Interviewer: The starting design is a nanobody against a bacterial FAS1 domain-containing protein.

Target sequence: MLKRIAKVFTFIIAAVTFSTIAHANHHGMKKDIVDVAVENGSFTTLVAAVKAGGLVDTLKGEGPFTVFAPTDEAFAKLPEGTVEMLLKPENKDKLVAILTYHVVAGKVMAADVVTIDSAATVQGGMLAVSTNGEMVMINDAKVVAADVKASNGVIHVIDTVLMPK

Starting nanobody: EVQLVESGGGVVQPGGSLRLSCAASGFTISSVAMYWYRQAAGIERELIASISIDGSTSYVDSVKGRFTISRDNSENTMYLQMNSLRAEDTGLYYCASVVIERGPGGRFLKYWGQGTLVTVSS

Folding the sequences together gives this model.
């Protein structure tokens, strides 16, 4: 229990910074998870993948959703050619499985994430929650920014693409 | 109309077994991920097991080795076999599913059952 509290404190500091910016803009603009990812500029590969998977409208839905969003740098860690292969129309089902493995149905804030050992994904597999030192880990991915708010959910930024087993 | 109906709950002694059923109608269970959750009194609903579209199963640590999720596509029914039950397993057990609609106007459609009560007491 005490270890999870320490994870929450580290995680929340990063999330508060993003939440302050989102709060000011959120009252003037109704930006869903897709809008936030597009405007950020660090998620161009994720946005392209969501479009190719046919999930744009799905992720703009009423929610609430939690998305573990890999950065473009996270996608760059994949073996050369992986993204190009997944974006081919014949691989759409595999792409959707990978994308929905990044989605939890429900609003799971950083404080809630660190109180659980696992989270159910829309894909159906579970994400393991752990710590490595003071960093929160989702499977092998580090959460680098948490609690990025959107009108229909929350984004947690991760440094590694989550791959279903 | 989509429905999920749990059954099989009851009162059992510690160390006992129960099998829960989740009968689905309005969709085909082989085409979606399905989940078991439980809720003890005064606690938020928690995930315990899941089965993905491809049939892969996952469990939280507190139930690994004791609980087995499965499905019978011909009966359109998911099961949770619960063995070696403990007092802390007492709670209301829910099945859930998420249907993925792709393309224009698509949605994630989340469905819950009504719950079935499991009481583990001596």
């Amino acid at each position: 229990m005490l270890k999870r509290i320490a994870k929450v404190f580290t995680f929340i500091i990063a999330a508060v910074t993003f939440s302050t910016i989102a709060h000011a803009n959120h009252h003037g603009m109704k930006k869903d998870i897709v809008d936030v990812a597009v405007e950020n500029g660090s998620f161009t590969t994720l946005v392209a993948a969501v479009k190719a998977g046919g999930l744009v409208d799905t992720l703009k839905g009423e929610g609430p959703f939690t998305v573990f969003a890999p950065t473009d740098e996270a996608f760059a860690k994949l073996p050369e050619g992986t993204v190009e292969m997944l974006l081919k129309p014949e691989n759409k089902d595999k792409l959707v499985a990978i994308l929905t493995y990044h989605v939890v149905a429900g609003k799971v804030m950083a404080a809630d994430v660190v109180t659980i050992d696992s989270a159910a994904t829309v894909q159906g597999g579970m994400l393991a929650v752990s710590t490595n030192g003071e960093m929160v880990m989702i499977n092998d991915a580090k959460v680098v920014a948490a609690d990025v708010k959107a009108s229909n959910g929350v984004i947690h930024v991760i440094d590694t693409v989550l791959m279903p087993k | 109309e989509v429905q999920l109906v749990e059954s099989g709950g009851g009162v059992v002694q510690p160390g006992g077994s129960l099998r829960l059923s989740c009968a689905a109608s309005g969709f085909t269970i082989s085409s979606v991920a399905m989940y078991w959750y439980r809720q003890a009194a005064g606690i938020e609903r928690e995930l315990i097991a899941s089965i993905s579209i491809d049939g892969s199963t996952s469990y939280v640590d507190s139930v690994k080795g004791r609980f087995t999720i499965s499905r019978d596509n011909s009966e359109n029914t998911m099961y949770l076999q619960m063995n070696s039950l403990r007092a802390e397993d007492t709670g209301l057990y829910y099945c859930a599913s998420v249907v993925i609609e792709r393309g224009p106007g698509g949605r994630f459609l989340k469905y819950w059952g009504q719950g079935t009560l499991v009481t583990v007491s001596s």

How does it sit on the target?

Designer: All structures and outcomes here come from evaluating computed interfaces, not from measurement. Numbering is sequential along each chain.

The binder's Y35, L47, S50, S52, S58 and V60 cover the target's A120 to M126, two stretches of strand joined by a short loop. In CDR3, V98, I100 and F108 gather around target V122, and F108 also reaches target T58, L59, F65, T100 and V103. The CDR3 backbone hydrogen bonds to target G54, D57 and T58.

Interviewer: What does the first round, A33G+K110Q, do?

Designer: It ranks better and becomes the parent. In CDR1, losing the alanine methyl removes a faint contact with target V122. In CDR3, K110 hydrogen bonds to the backbone of target A105, which glutamine only brushes. These contacts don't explain the gain, and neither mutation can be credited alone.

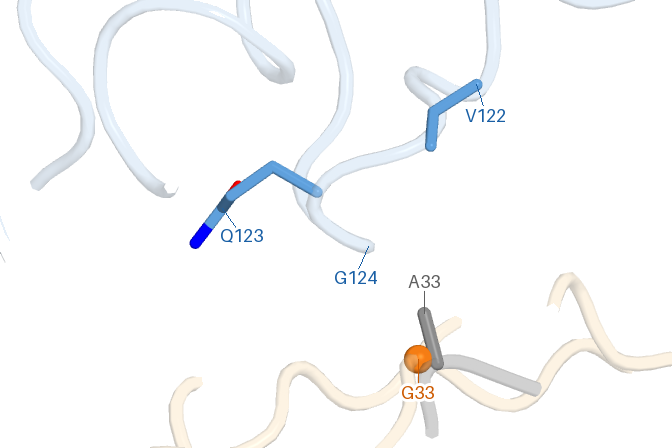
A33G beside target V122, Q123 and G124, with the old side chain gray, the new one orange and target residues blue. The close-ups each come from a single predicted structure, whose polar contacts are dashed; the text follows the consensus of the predictions, so the two can differ.

Interviewer: What about I53Y+R102W?

Designer: The pair is computed to be unfavorable, so the parent stays. Tyrosine in CDR2 lies more fully against target Q123. In CDR3, tryptophan trades arginine's salt bridge with target D93 for contact with L55, keeping V96. Binder I100 loses target T100, and binder E101 and G103 lose their backbone hydrogen bonds to the target. CDR3 may be seated less well, through either mutation or both.

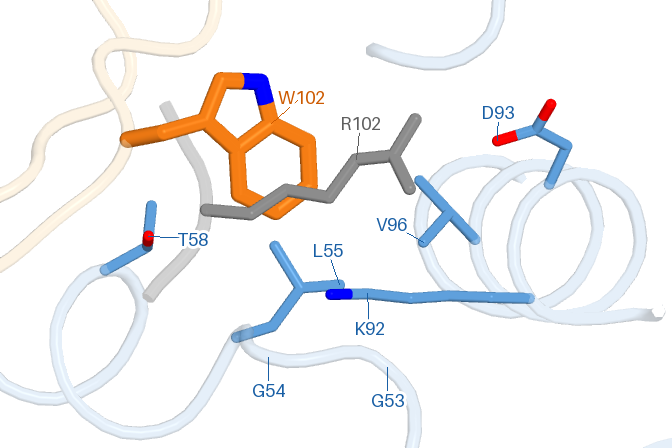
R102W among target G54, L55, D93 and V96.

Interviewer: And I100R+F108L?

Designer: That variant is expected to be a far weaker binder, and has no reliable placement on the target. In the parent, both CDR3 residues cover a largely nonpolar patch around target V122. Adding a charge there while shrinking the aromatic side chain plausibly spoils the fit.

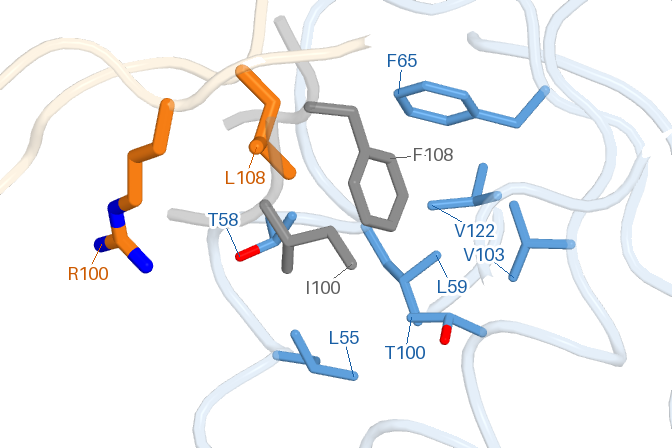
I100R+F108L laid onto the parent's pose, with target L59, F65, T100, V103 and V122.

Interviewer: How does I53S+P104H fare?

Designer: It ranks far worse, with no convincing bound arrangement. Binder I53 only grazes target Q123, and binder P104 only grazes target D57, so contacts explain little. Proline restricts the backbone and may shape the CDR3 turn, but its effect isn't isolated.

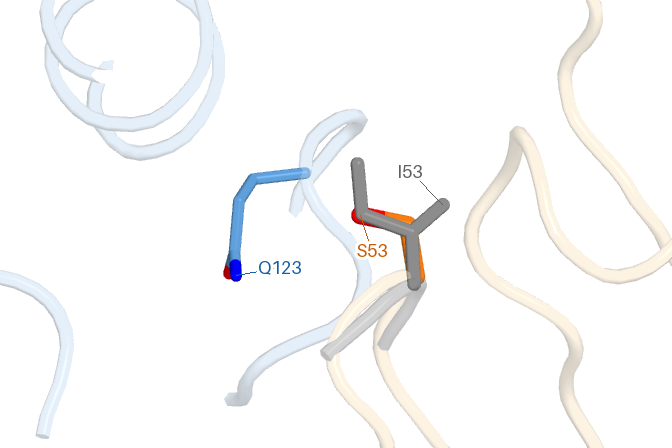
I53S next to target Q123.

Interviewer: What happens with G33A+Y59W?

Designer: This is predicted to be advantageous and becomes the parent, with K110Q retained. The restored alanine brushes target V122 again, while W59 in CDR2 skims target M126, as tyrosine does. The clearer change is at binder I53, which now rests against target A97 and Q123 and forms a backbone hydrogen bond with Q123. CDR2 may settle closer, though either mutation could be responsible.

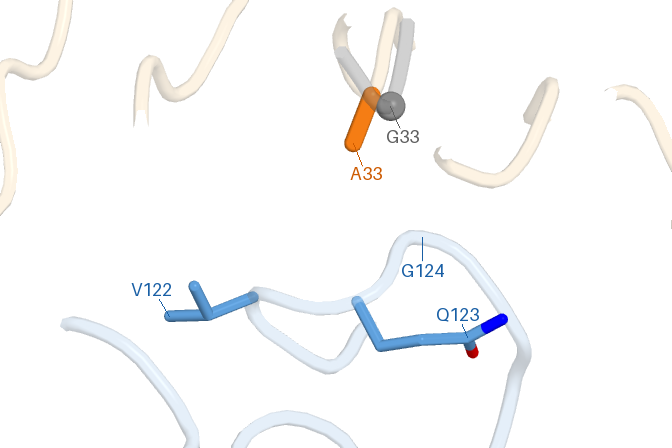
G33A with target V122, Q123 and G124.

Interviewer: What does G103N do on its own?

Designer: It is predicted to be severely damaging. The backbone of G103, in CDR3, hydrogen bonds to that of target G54, whereas asparagine keeps no lasting contact. Binder I53 also loses its new interactions. Glycine allows backbone angles that are costly for other residues, and this turn probably depends on them.

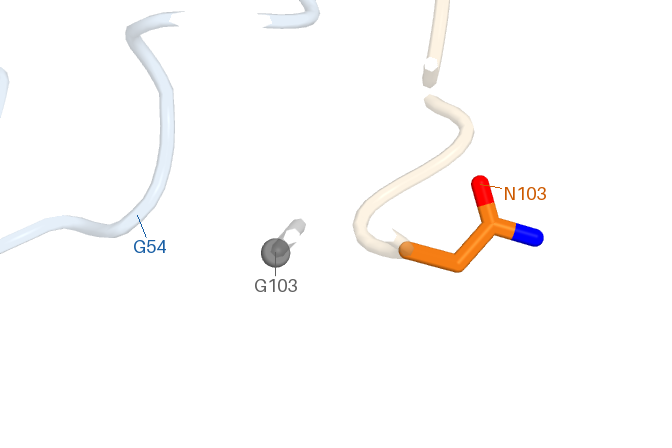
G103N beside target G54.

Interviewer: And D54S+G106A?

Designer: That is computed to be strongly unfavorable. In CDR2, serine gives up aspartate's slight contact with target Q123. In CDR3, alanine loses glycine's backbone hydrogen bond to target T58 and merely grazes D57 and T58. Binder V60 also leaves target M126. The added methyl may distort the turn, although D54S could contribute.

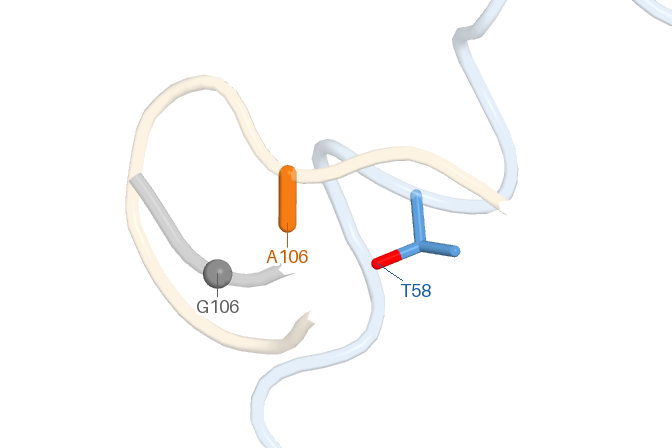
G106A beside target T58.

Interviewer: How about R102Y+R107Y?

Designer: This CDR3 pair ranks worse. Y102 lies against target L55, K92 and V96 but gives up the salt bridge to D93. Y107, like the arginine, hardly meets target T58. Binder I53 loses its hold on target A97 and Q123. The new packing apparently doesn't repay the losses, and the two mutations can't be separated.

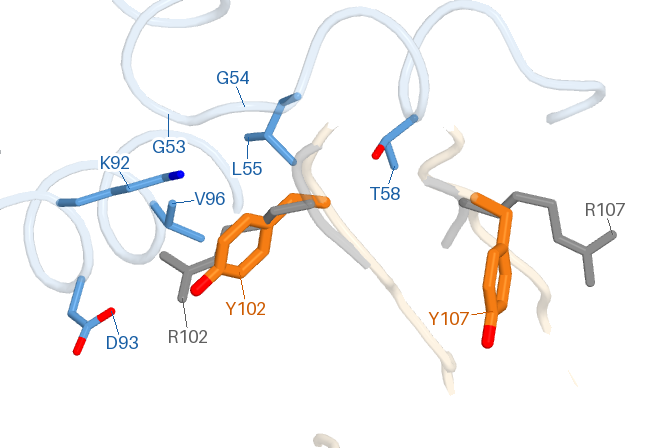
R102Y+R107Y with target L55, T58, K92, D93 and V96.

Interviewer: What comes of S52D+V98A?

Designer: A much weaker binder is expected, and no dependable pose emerges. In the parent, S52 in CDR2 sits against target Q123 and G124, and V98 in CDR3 meets target V122. Aspartate may bury a charge near the target's backbone, while alanine may leave a gap.

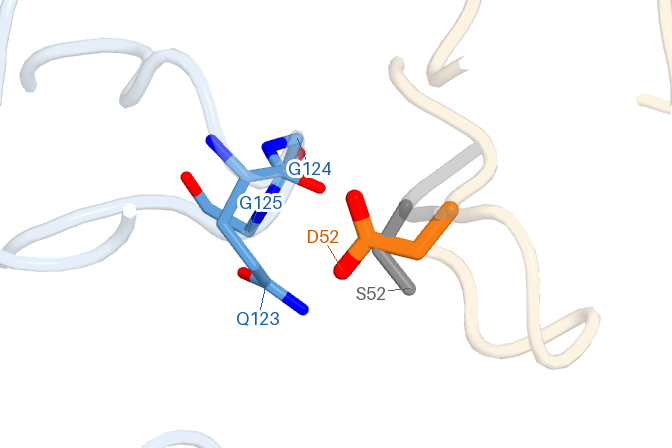
S52D laid onto the parent's pose, with target Q123, G124 and G125.

Interviewer: And G106L+F108I?

Designer: Together they are predicted to be very harmful, leaving the placement uncertain. Leucine adds bulk where G106 hydrogen bonds to target T58, and isoleucine probably can't span the patch from target L59 to V122 as the phenyl ring does. Either could account for the drop.

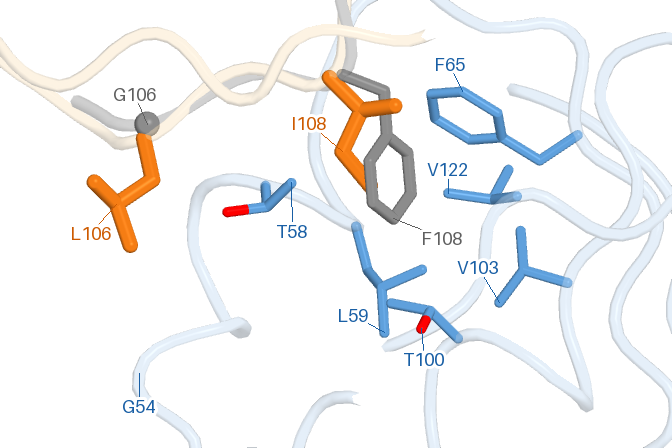
G106L+F108I laid onto the parent's pose, with target T58, L59, F65, V103 and V122.

Interviewer: Where does S52G+I100E land?

Designer: It ranks far worse, again without a trustworthy pose. Glycine removes the side chain that meets target Q123 and G124, and glutamate replaces a hydrocarbon lying against target T100 and V122. Charge of either sign seems ill suited to binder position 100, though each comes with a second mutation.

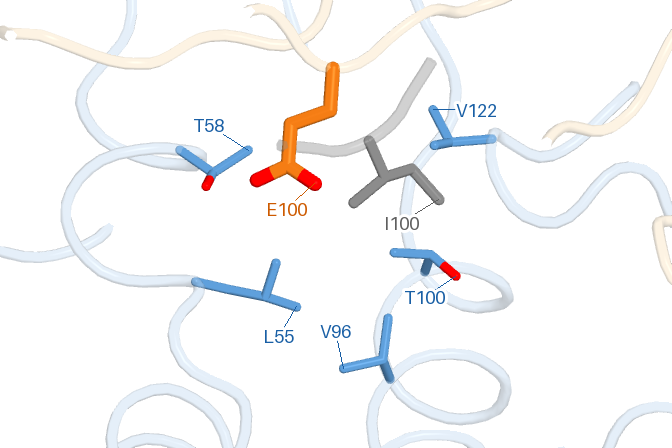
I100E laid onto the parent's pose, with target L55, V96, T100 and V122.

Interviewer: What about S52Y alone?

Designer: It is computed to be highly unfavorable, and the complex has no clear geometry. Serine fits close against target Q123 and G124, where a tyrosine ring probably has no room. Together with the aspartate and glycine variants, this suggests a need for a small, neutral side chain.

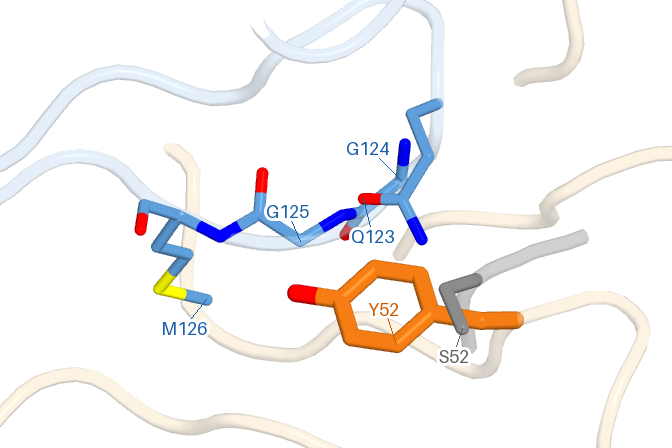
S52Y laid onto the parent's pose, with target Q123 through M126.

Interviewer: And S58L?

Designer: The variant is expected to be a far weaker binder, with no reliable pose. S58 in CDR2 rests against target M126. Leucine and methionine are usually compatible, so the trouble may be space: the larger side chain could hold the surfaces apart.

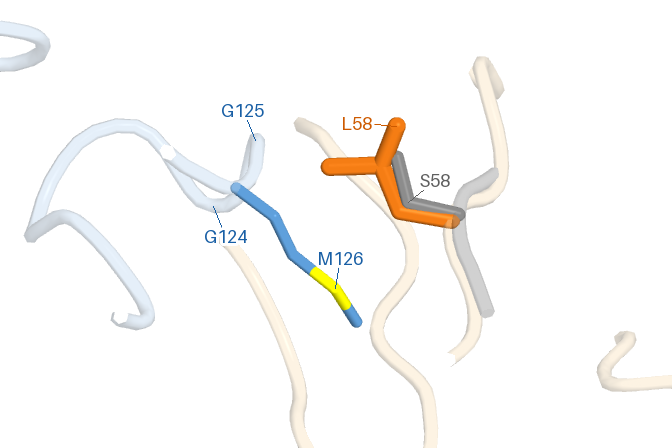
S58L laid onto the parent's pose, with target G124, G125 and M126.

Interviewer: What does R102W do by itself?

Designer: It is predicted to be helpful and is carried forward. The salt bridge to target D93 goes, but the indole spreads over target G54, L55 and V96. Binder P104 now lies against target D57, and binder R107 meets target G61 and forms a salt bridge with E62. These gains apparently outweigh the losses, which include binder I53's contacts. The second round's result may therefore reflect I53Y or its different parent. Likewise, R102Y comes paired with the loss of R107, so it says little about tyrosine alone.

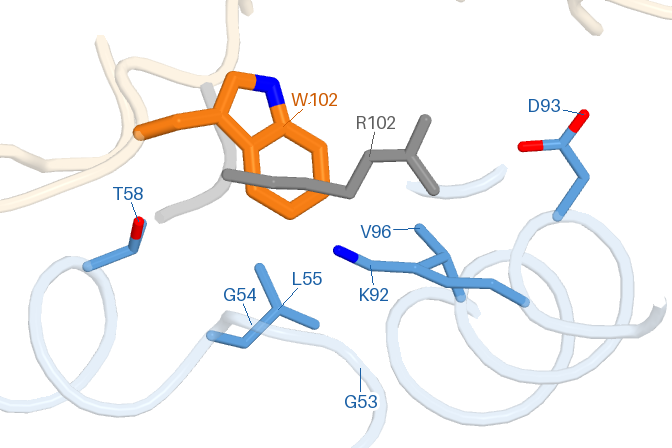
R102W with target G54, L55, D93 and V96.

Interviewer: How does V98W fare?

Designer: It ranks far worse, and the parent stands. Tryptophan keeps contact with target V122 and adds A105, but binder E101 loses its hydrogen bond to target T58, and binder P104 and R107 lose their packing against target D57 and G61. Bulk at the base of CDR3 may displace the rest of the loop.

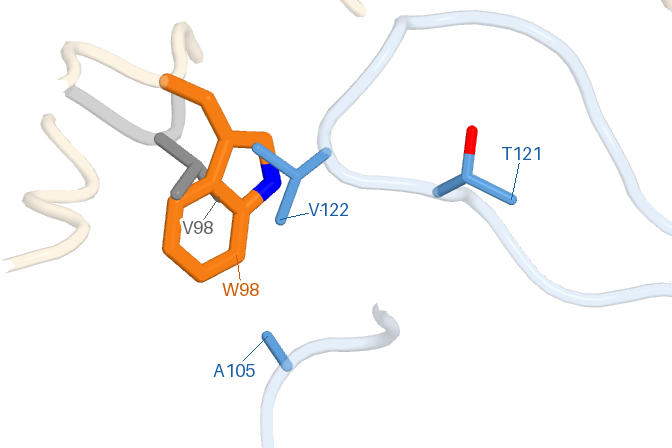
V98W with target A105, T121 and V122.

Interviewer: Which design is best overall?

Designer: The one carrying Y59W+R102W+K110Q, with position 33 back at alanine. It is expected to be a far stronger binder than the start, and its interface is modelled with confidence.

Its sequence: EVQLVESGGGVVQPGGSLRLSCAASGFTISSVAMYWYRQAAGIERELIASISIDGSTSWVDSVKGRFTISRDNSENTMYLQMNSLRAEDTGLYYCASVVIEWGPGGRFLQYWGQGTLVTVSS

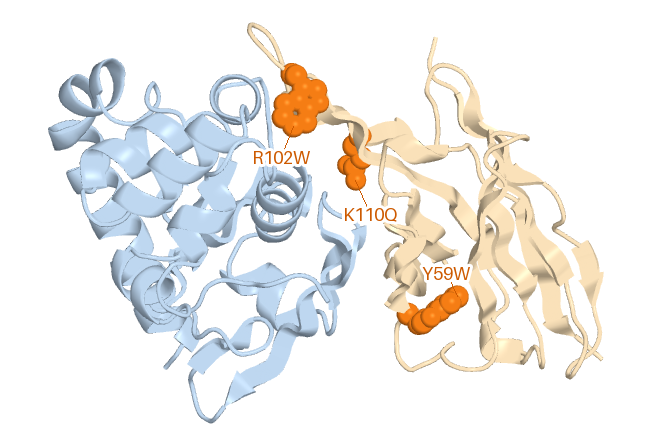
The whole final complex, with the target pale blue, the binder pale orange and the side chains of Y59W+R102W+K110Q as orange spheres.

Interviewer: So what does this target want from a binder?

Designer: The predictions favor nonpolar cover around target V122: a compact valine at binder 98, isoleucine at 100, and phenylalanine at 108 reaching target L59, F65 and V103. They favor tryptophan at binder 102 over target L55 and V96, with binder R107 available to pair with target E62.

Along target A120 to M126, they favor a close fit. Binder Y35 and S50 hydrogen bond to the target's backbone, framework L47 and V60 cover target M126, and binder positions 52 and 58 stay serine. W59 and Q110 belong to improved variants, but neither is isolated.

The clearest things to avoid are bulk at binder 52, 58 or 98 and asparagine in place of G103. Paired mutations also argue, less directly, against charge at 100, a smaller side chain at 108, and replacing P104 or G106 in the CDR3 turn.